# Side-chain swaps in a minibinder against a UPAR/Ly6 domain-containing protein

A binder for this site has to cover aromatic and aliphatic side chains spread over strands, loops and a short helix, while leaving the polar groups among them with water or a hydrogen-bonding partner. The target is a UPAR/Ly6 domain-containing protein from Clupeocephala, and the starting design is a 64-residue minibinder that meets this uneven surface with two helices.

Target sequence: MRSAACAVVLLLMIYQGEALRCNYCFGKGTTLCTPTSVQTCSPLANACGAVILGSPLNSSFRQCMNMAVCQGYIKTPGAFASCCSTDLCN

Starting binder sequence: SNMSDEEIAQEPFELAIEKFIETGNRIKEARKKAKSKKDREEIKRLIPQFTLLLLVIIHHMLNQ

Predicted starting complex, target first:
Amino acid sequence: MRSAACAVVLLLMIYQGEALRCNYCFGKGTTLCTPTSVQTCSPLANACGAVILGSPLNSSFRQCMNMAVCQGYIKTPGAFASCCSTDLCN
Amino acid sequence: SNMSDEEIAQEPFELAIEKFIETGNRIKEARKKAKSKKDREEIKRLIPQFTLLLLVIIHHMLNQ
Repeated sequence: MRSAACAVVLLLMIYQGEALRCNYCFGKGTTLCTPTSVQTCSPLANACGAVILGSPLNSSFRQCMNMAVCQGYIKTPGAFASCCSTDLCN
Repeated sequence: SNMSDEEIAQEPFELAIEKFIETGNRIKEARKKAKSKKDREEIKRLIPQFTLLLLVIIHHMLNQ
């Protein structure tokens, strides 16, 4: 029973689809940077984020991130963020 | 990922730590002198910045 359950879980993980892919960049200033590469996300990173940080950091980035962390940026004054969960949506 | 991507991502974290300490000290000093409306308004302005810096630090630590 445990061996069969483990096999089913592993097969479901394989057939759940590919890892999420997100645009990646980092830039100084408060203009959102242009993607420079593609990031293949770890299982914990279930979202693509695009974030602009205001003073004092004055920077921007796009990357794989956990959706809860990305939503944290949306809720935090001084940051502008968008979060999405499809390939290269950021 | 590329080494340049990692180097780029690391710089915001180091800056965030530096600014987190600085902002925390400014809040602490303002609380010692919080006798005027101006002092209380500065604390209100700095707290969101402190929170954002903390989020950036936590985000970086979670990605390690």

All structures and effects here come from comparing computed models, and none is measured. Each candidate carries one swap made on the current lead, the best design up to that point.

## Around the target's P56–L57 loop

The first candidate swaps V to I at position 56, in the binder's second helix, and is predicted to reduce binding. The valine rests against target L53, L57 and Y73, whereas the isoleucine version cannot be placed reliably on the target. The extra carbon may crowd this spot, but there are no new contacts to confirm that. The starting design remains the lead.

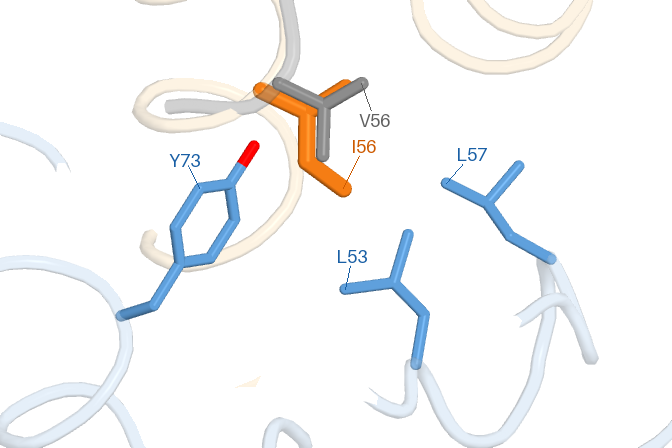
V to I at binder position 56 beside target L53, L57 and Y73, with the old side chain in gray, the new one in orange and target residues in blue. Dashes in these pictures mark polar contacts in a single prediction; the description keeps to bonds found in a majority of the models.

If K to I at position 19 is engineered into the first helix, the target is expected to find the binder an essentially unchanged partner. Isoleucine lies against target P56 as the lysine does, while binder L53 loses touch with that proline. Either side chain apparently offers enough hydrocarbon here, and the swap is not kept.

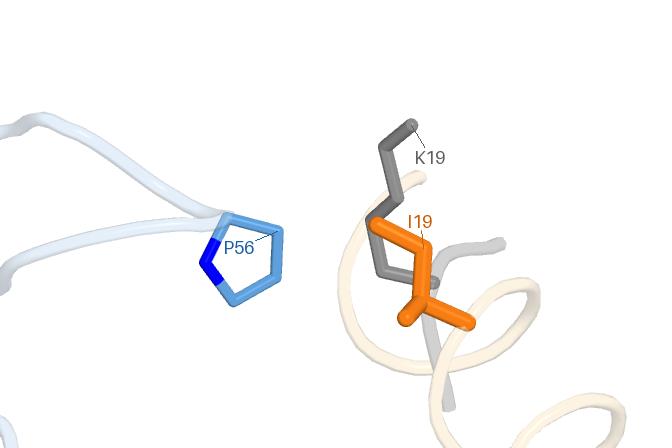
K to I at binder position 19, with target P56.

Where L to Y at position 53 is made, the binder's predicted affinity climbs sharply. This second-helix residue meets target P56 and L57 both before and after. Nearby packing rearranges: binder A9 reaches target F26, L15 reaches target P56 and T51 reaches target T76, while binder A16 and V56 release target L57. Aromatic rings often sit well against proline, so the gain may reflect better coverage of the loop together with a small resettling of both helices. This candidate becomes the current lead.

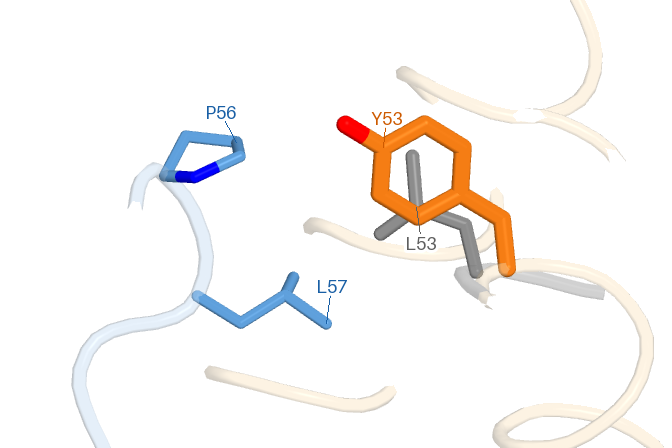
L to Y at binder position 53, with target P56 and L57.

## The target's helix and the neighboring loop

The next candidate swaps L to F at position 55, and the prediction is much reduced binding. In the lead, this second-helix leucine covers G72 and Y73 of the target's helix. Phenylalanine keeps both and adds target V69, and binder H59 picks up target M65. However, binder T51 parts from target T76, and binder L52 from target Y73. The larger ring may make its own contacts at the expense of its neighbors' fit.

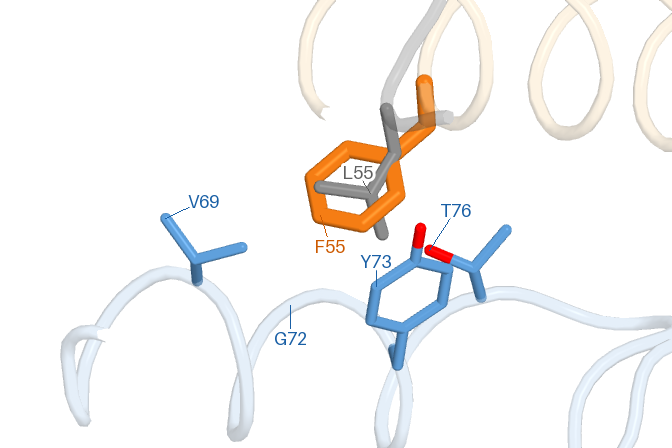
L to F at binder position 55, with target V69, G72, Y73 and T76.

If K to I at position 19 is engineered into the lead that now carries Y53, the modelled binder is a far looser partner. Position 19 still touches target P56, and binder V56 loses its contact with target L53. That small change does not readily explain so large a drop. The same swap is neutral in the starting design, so its effect depends on the surrounding sequence.

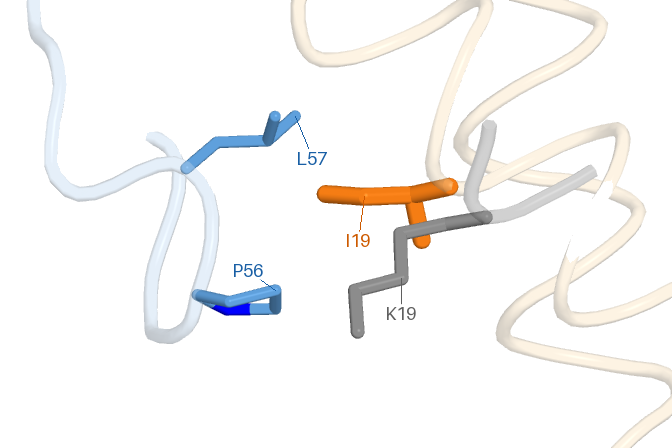
K to I at binder position 19, with target P56 and L57.

Where A to L at position 16 is made, computed affinity falls steeply. The alanine, in the first helix, only grazes target L57, and with leucine no dependable bound arrangement emerges. A light contact need not mean there is space to fill, and the larger side chain may simply not fit.

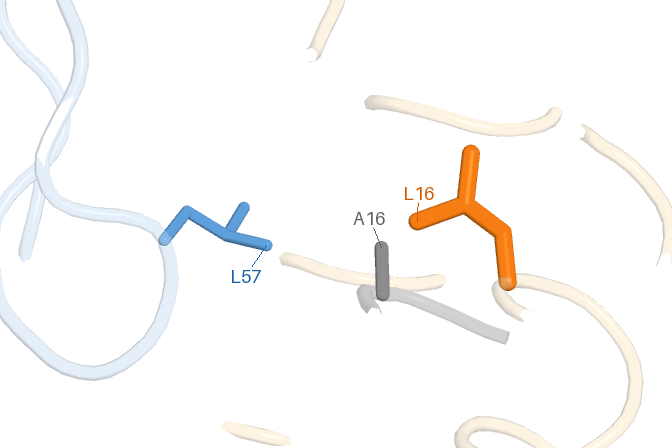
A to L at binder position 16, with target L57.

Swapping L to T at position 55 is predicted to reduce binding greatly. Threonine stays against target Y73 and forms a hydrogen bond to target T76, but no longer covers target G72. Binder L52 trades target Y73 for L57, and binder H59 gains target M65, while binder L15 and T51 lose target P56 and T76, respectively. The new hydrogen bond seems a poor exchange for the leucine's nonpolar fit, and L55 stays.

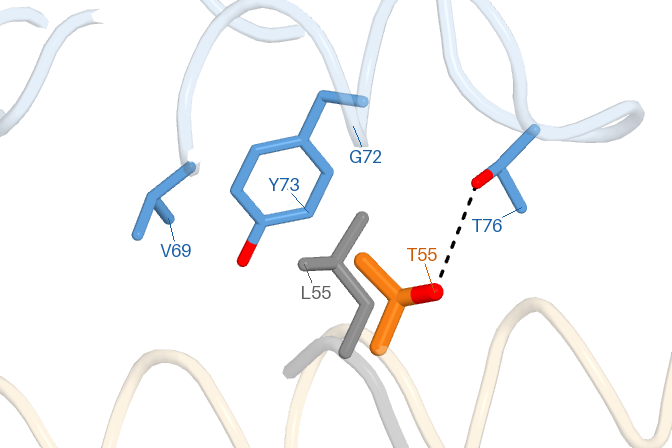
L to T at binder position 55, with target V69, G72, Y73 and T76.

## The end of the binder's second helix

If H to T at position 59 is engineered in, the target is expected to find the binder a tighter partner. Histidine contacts target F61, V69 and Y73 and hydrogen-bonds to target Q63 and Y73. Threonine retains only the F61 packing and the Y73 bond. Meanwhile binder D5, in the first helix, gains packing against target Y24 and hydrogen bonds to target T36 and the backbone of target F26. The smaller residue may let the whole binder seat better. T59 joins Y53 in the current lead.

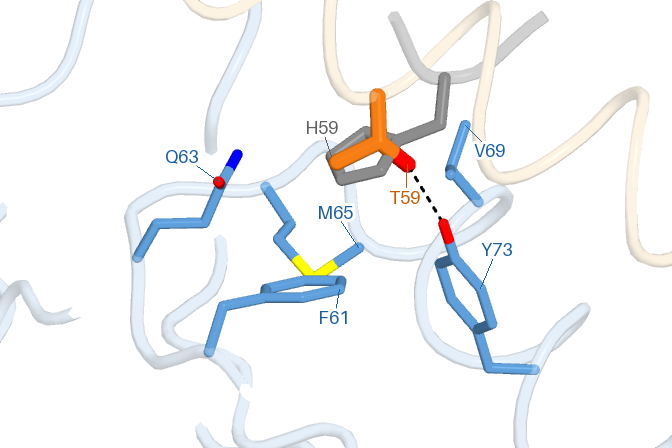
H to T at binder position 59, with target F61, Q63, M65, V69 and Y73.

Where N to Y at position 63 is made, predicted affinity is roughly preserved. Asparagine hydrogen-bonds to target Q39. Tyrosine bonds to Q39 through its backbone and lays its ring against target M65, N66 and V69, and binder I8 gains target G27. The added surface near the end of the chain brings no evident benefit, so the lead keeps N63.

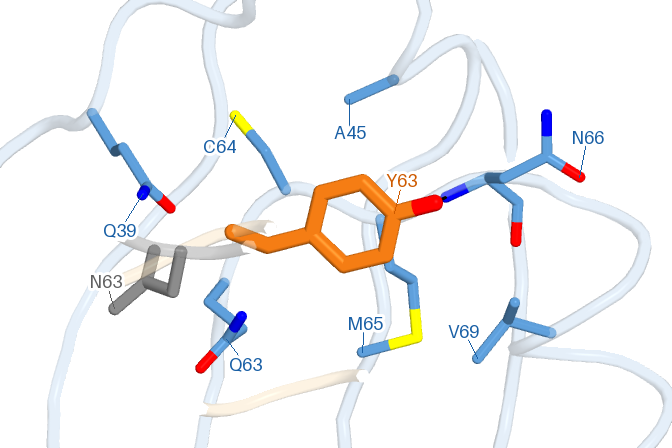
N to Y at binder position 63, with target residues including Q39, M65, N66 and V69.

## Along both binder helices

The swap of A to L at position 16 returns on the lead carrying T59, with a prediction of much weaker binding. Here the alanine sits against target L57, yet the longer leucine hardly reaches it. The binder shifts on the target, and binder D5 loses its packing with target Y24 and its hydrogen bonds to target F26 and T36. Both candidates at this position suggest that leucine is too bulky for the helix to stay seated.

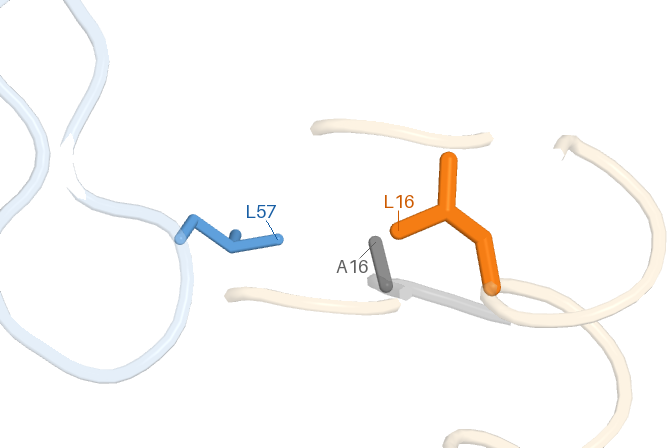
A to L at binder position 16, shown beside target L57.

If E to L at position 6 is engineered into the first helix, the binder is modelled as a much looser partner. The glutamate leans on target Y24, while the leucine version has no trustworthy placement. The swap removes a negative charge near the start of a helix, where such charges are often favorable, but the contacts do not establish a cause.

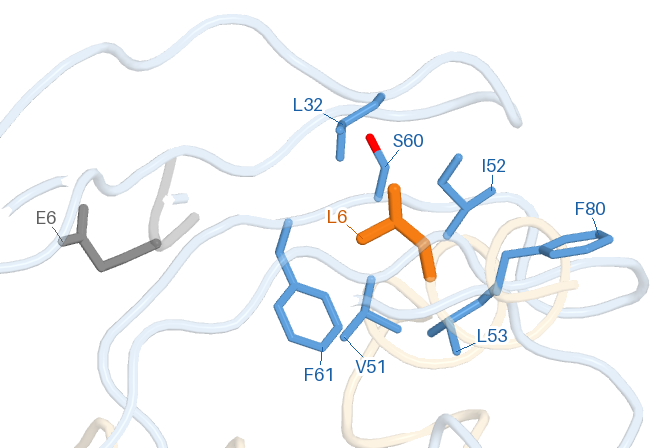
E to L at binder position 6, with the variant laid onto the earlier design's pose and target L32, V51, I52, L53, S60, F61 and F80 drawn.

Where L to I at position 55 is made, expected affinity drops a long way. In this lead the leucine contacts target V69, G72 and Y73, and its backbone hydrogen-bonds to Y73. With isoleucine, the binder's position becomes uncertain. The two side chains are the same size, but isoleucine, like threonine, branches next to the backbone. Taken with the phenylalanine result, this suggests that the target's helix favors leucine's particular shape.

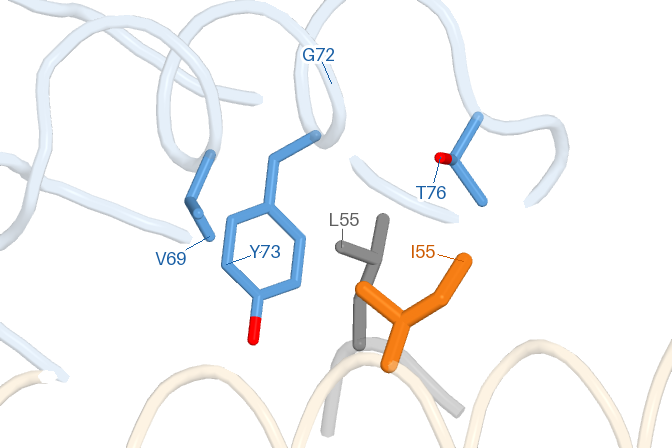
L to I at binder position 55, with target V69, G72, Y73 and T76.

## The first helix and the target's strands

The next candidate swaps P to L at position 12 and is predicted to enhance binding greatly. Proline touches target F26 and S59. Leucine keeps these and extends to target L53, L57 and F61, bridging the strands and the loop. Binder I8 gains target G27, and binder N63 bonds to the backbone of target C64. In exchange, binder D5 loses its bond to the target F26 backbone, and binder L15 and A16 leave target P56 and L57, respectively.

Leucine probably fills a hydrophobic hollow that proline leaves partly empty. It also supplies the backbone NH that proline lacks, which may steady the helix. L12 is carried forward with Y53 and T59.

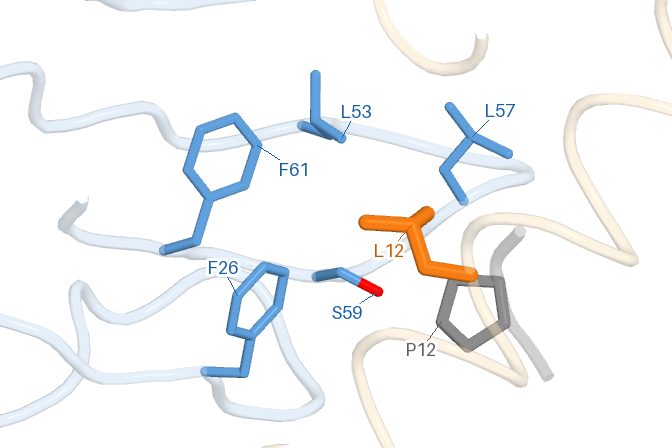
P to L at binder position 12, with target F26, L53, L57, S59 and F61.

If E to L at position 6 is engineered into this lead, the target is expected to find it much the same partner. Both side chains only brush target Y24, and binder D5 regains its bond to the target F26 backbone. The earlier penalty is absent, perhaps because L12 now anchors the helix and position 6 matters less. The swap is not adopted.

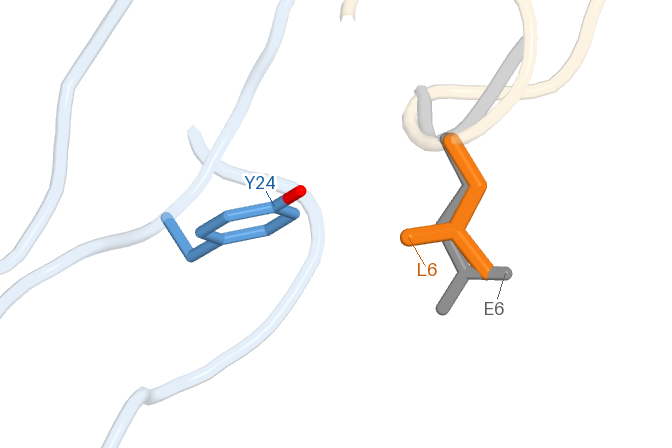
E to L at binder position 6, with target Y24.

Where E to K at position 11 is made, modelled affinity holds about level. The glutamate forms a salt bridge with target K28, and the lysine finds no lasting partner on the target. Exposed ion pairs compete with water and often contribute little, which may be why reversing the charge is tolerated. The lead retains E11.

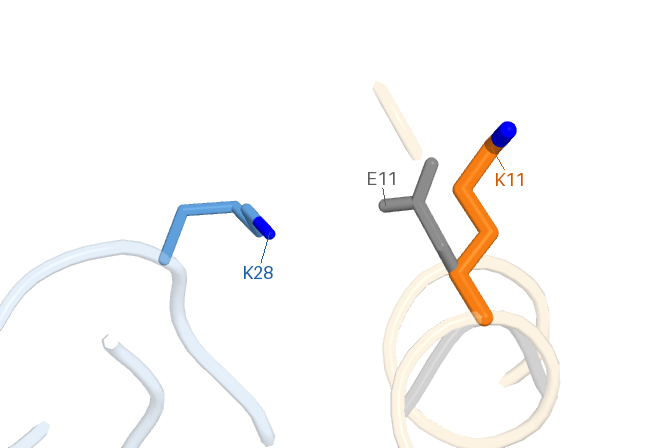
E to K at binder position 11, with target K28.

## Side chains flanking target L57

Swapping Y to D at position 53 is predicted to reduce binding severely. Tyrosine covers target P56 and L57, whereas aspartate holds no consistent contact. The binder moves, with binder D5 and L12 losing target F26 and binder I8 losing target K28. A short, charged side chain is likely a poor match for this nonpolar loop, and the disturbance extends to the other binder helix.

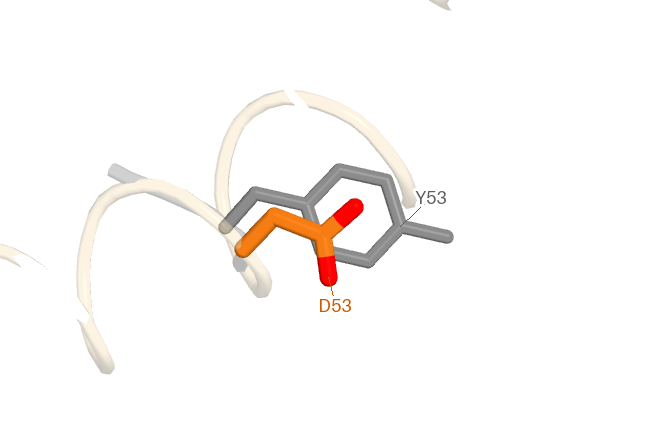
Y to D at binder position 53, with the old binder laid onto the new pose and no target residue near enough to draw.

If L to R at position 15 is engineered into the first helix, the binder is computed to be a largely unchanged partner. Both residues lie against target L57. Arginine's hydrocarbon stem can plausibly stand in for leucine while its charged tip stays in water. The current lead is retained.

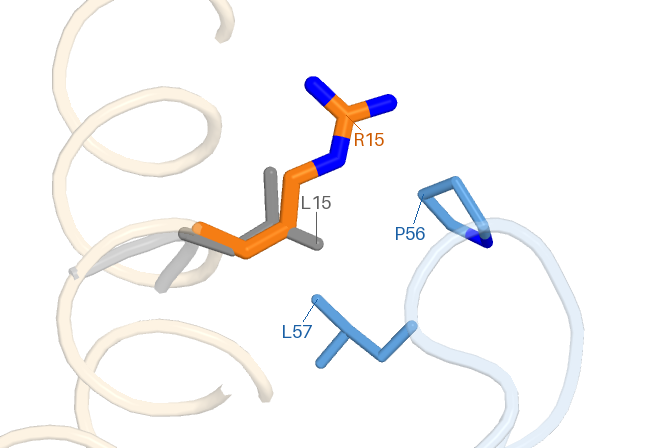
L to R at binder position 15, with target P56 and L57.

## The interface as a whole

The best design combines L to Y at position 53, H to T at position 59 and P to L at position 12. It is predicted to bind far better than the starting design, and its interface is modelled with confidence.

Final binder sequence: SNMSDEEIAQELFELAIEKFIETGNRIKEARKKAKSKKDREEIKRLIPQFTLYLLVIITHMLNQ

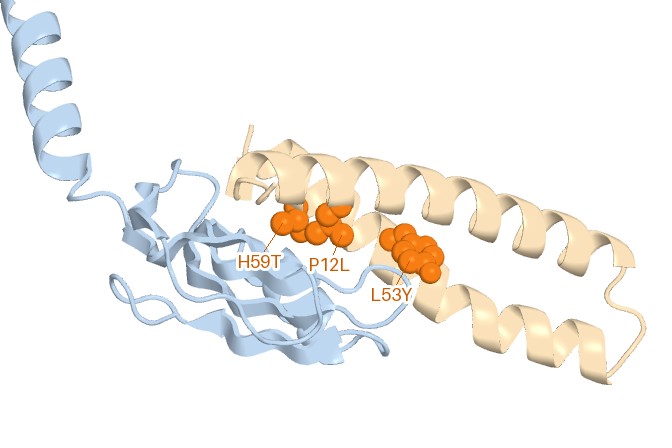
The whole final complex, with the target in pale blue, the binder in pale orange and the side chains that differ from the start as orange spheres.

The predictions favor a closely fitted, mostly hydrophobic interface shared between both binder helices. Leucine at position 12 reaches the patch formed by target F26, L53, L57 and F61, and tyrosine at position 53 covers target P56 and L57. Binder L52, L55 and V56 gather around target Y73, while a small hydroxyl-bearing threonine at position 59 hydrogen-bonds to it. At the margins, binder D5 bonds to target T36, and binder N63 to target Q39 and C64. Positions 11, 15 and 63 each tolerate the one alternative tried, and the salt bridge to target K28 appears dispensable.

The predictions disfavor aspartate at position 53, enlarging A16 to leucine or V56 to isoleucine, and replacing L55 with a larger, smaller or differently branched side chain. Hydrophobic swaps at binder E6 and K19 are neutral in one background and very costly in another, so the charged residues are the safer choice. Added bulk is favored at positions 12 and 53, where the target appears to have both room and nonpolar surface to receive it.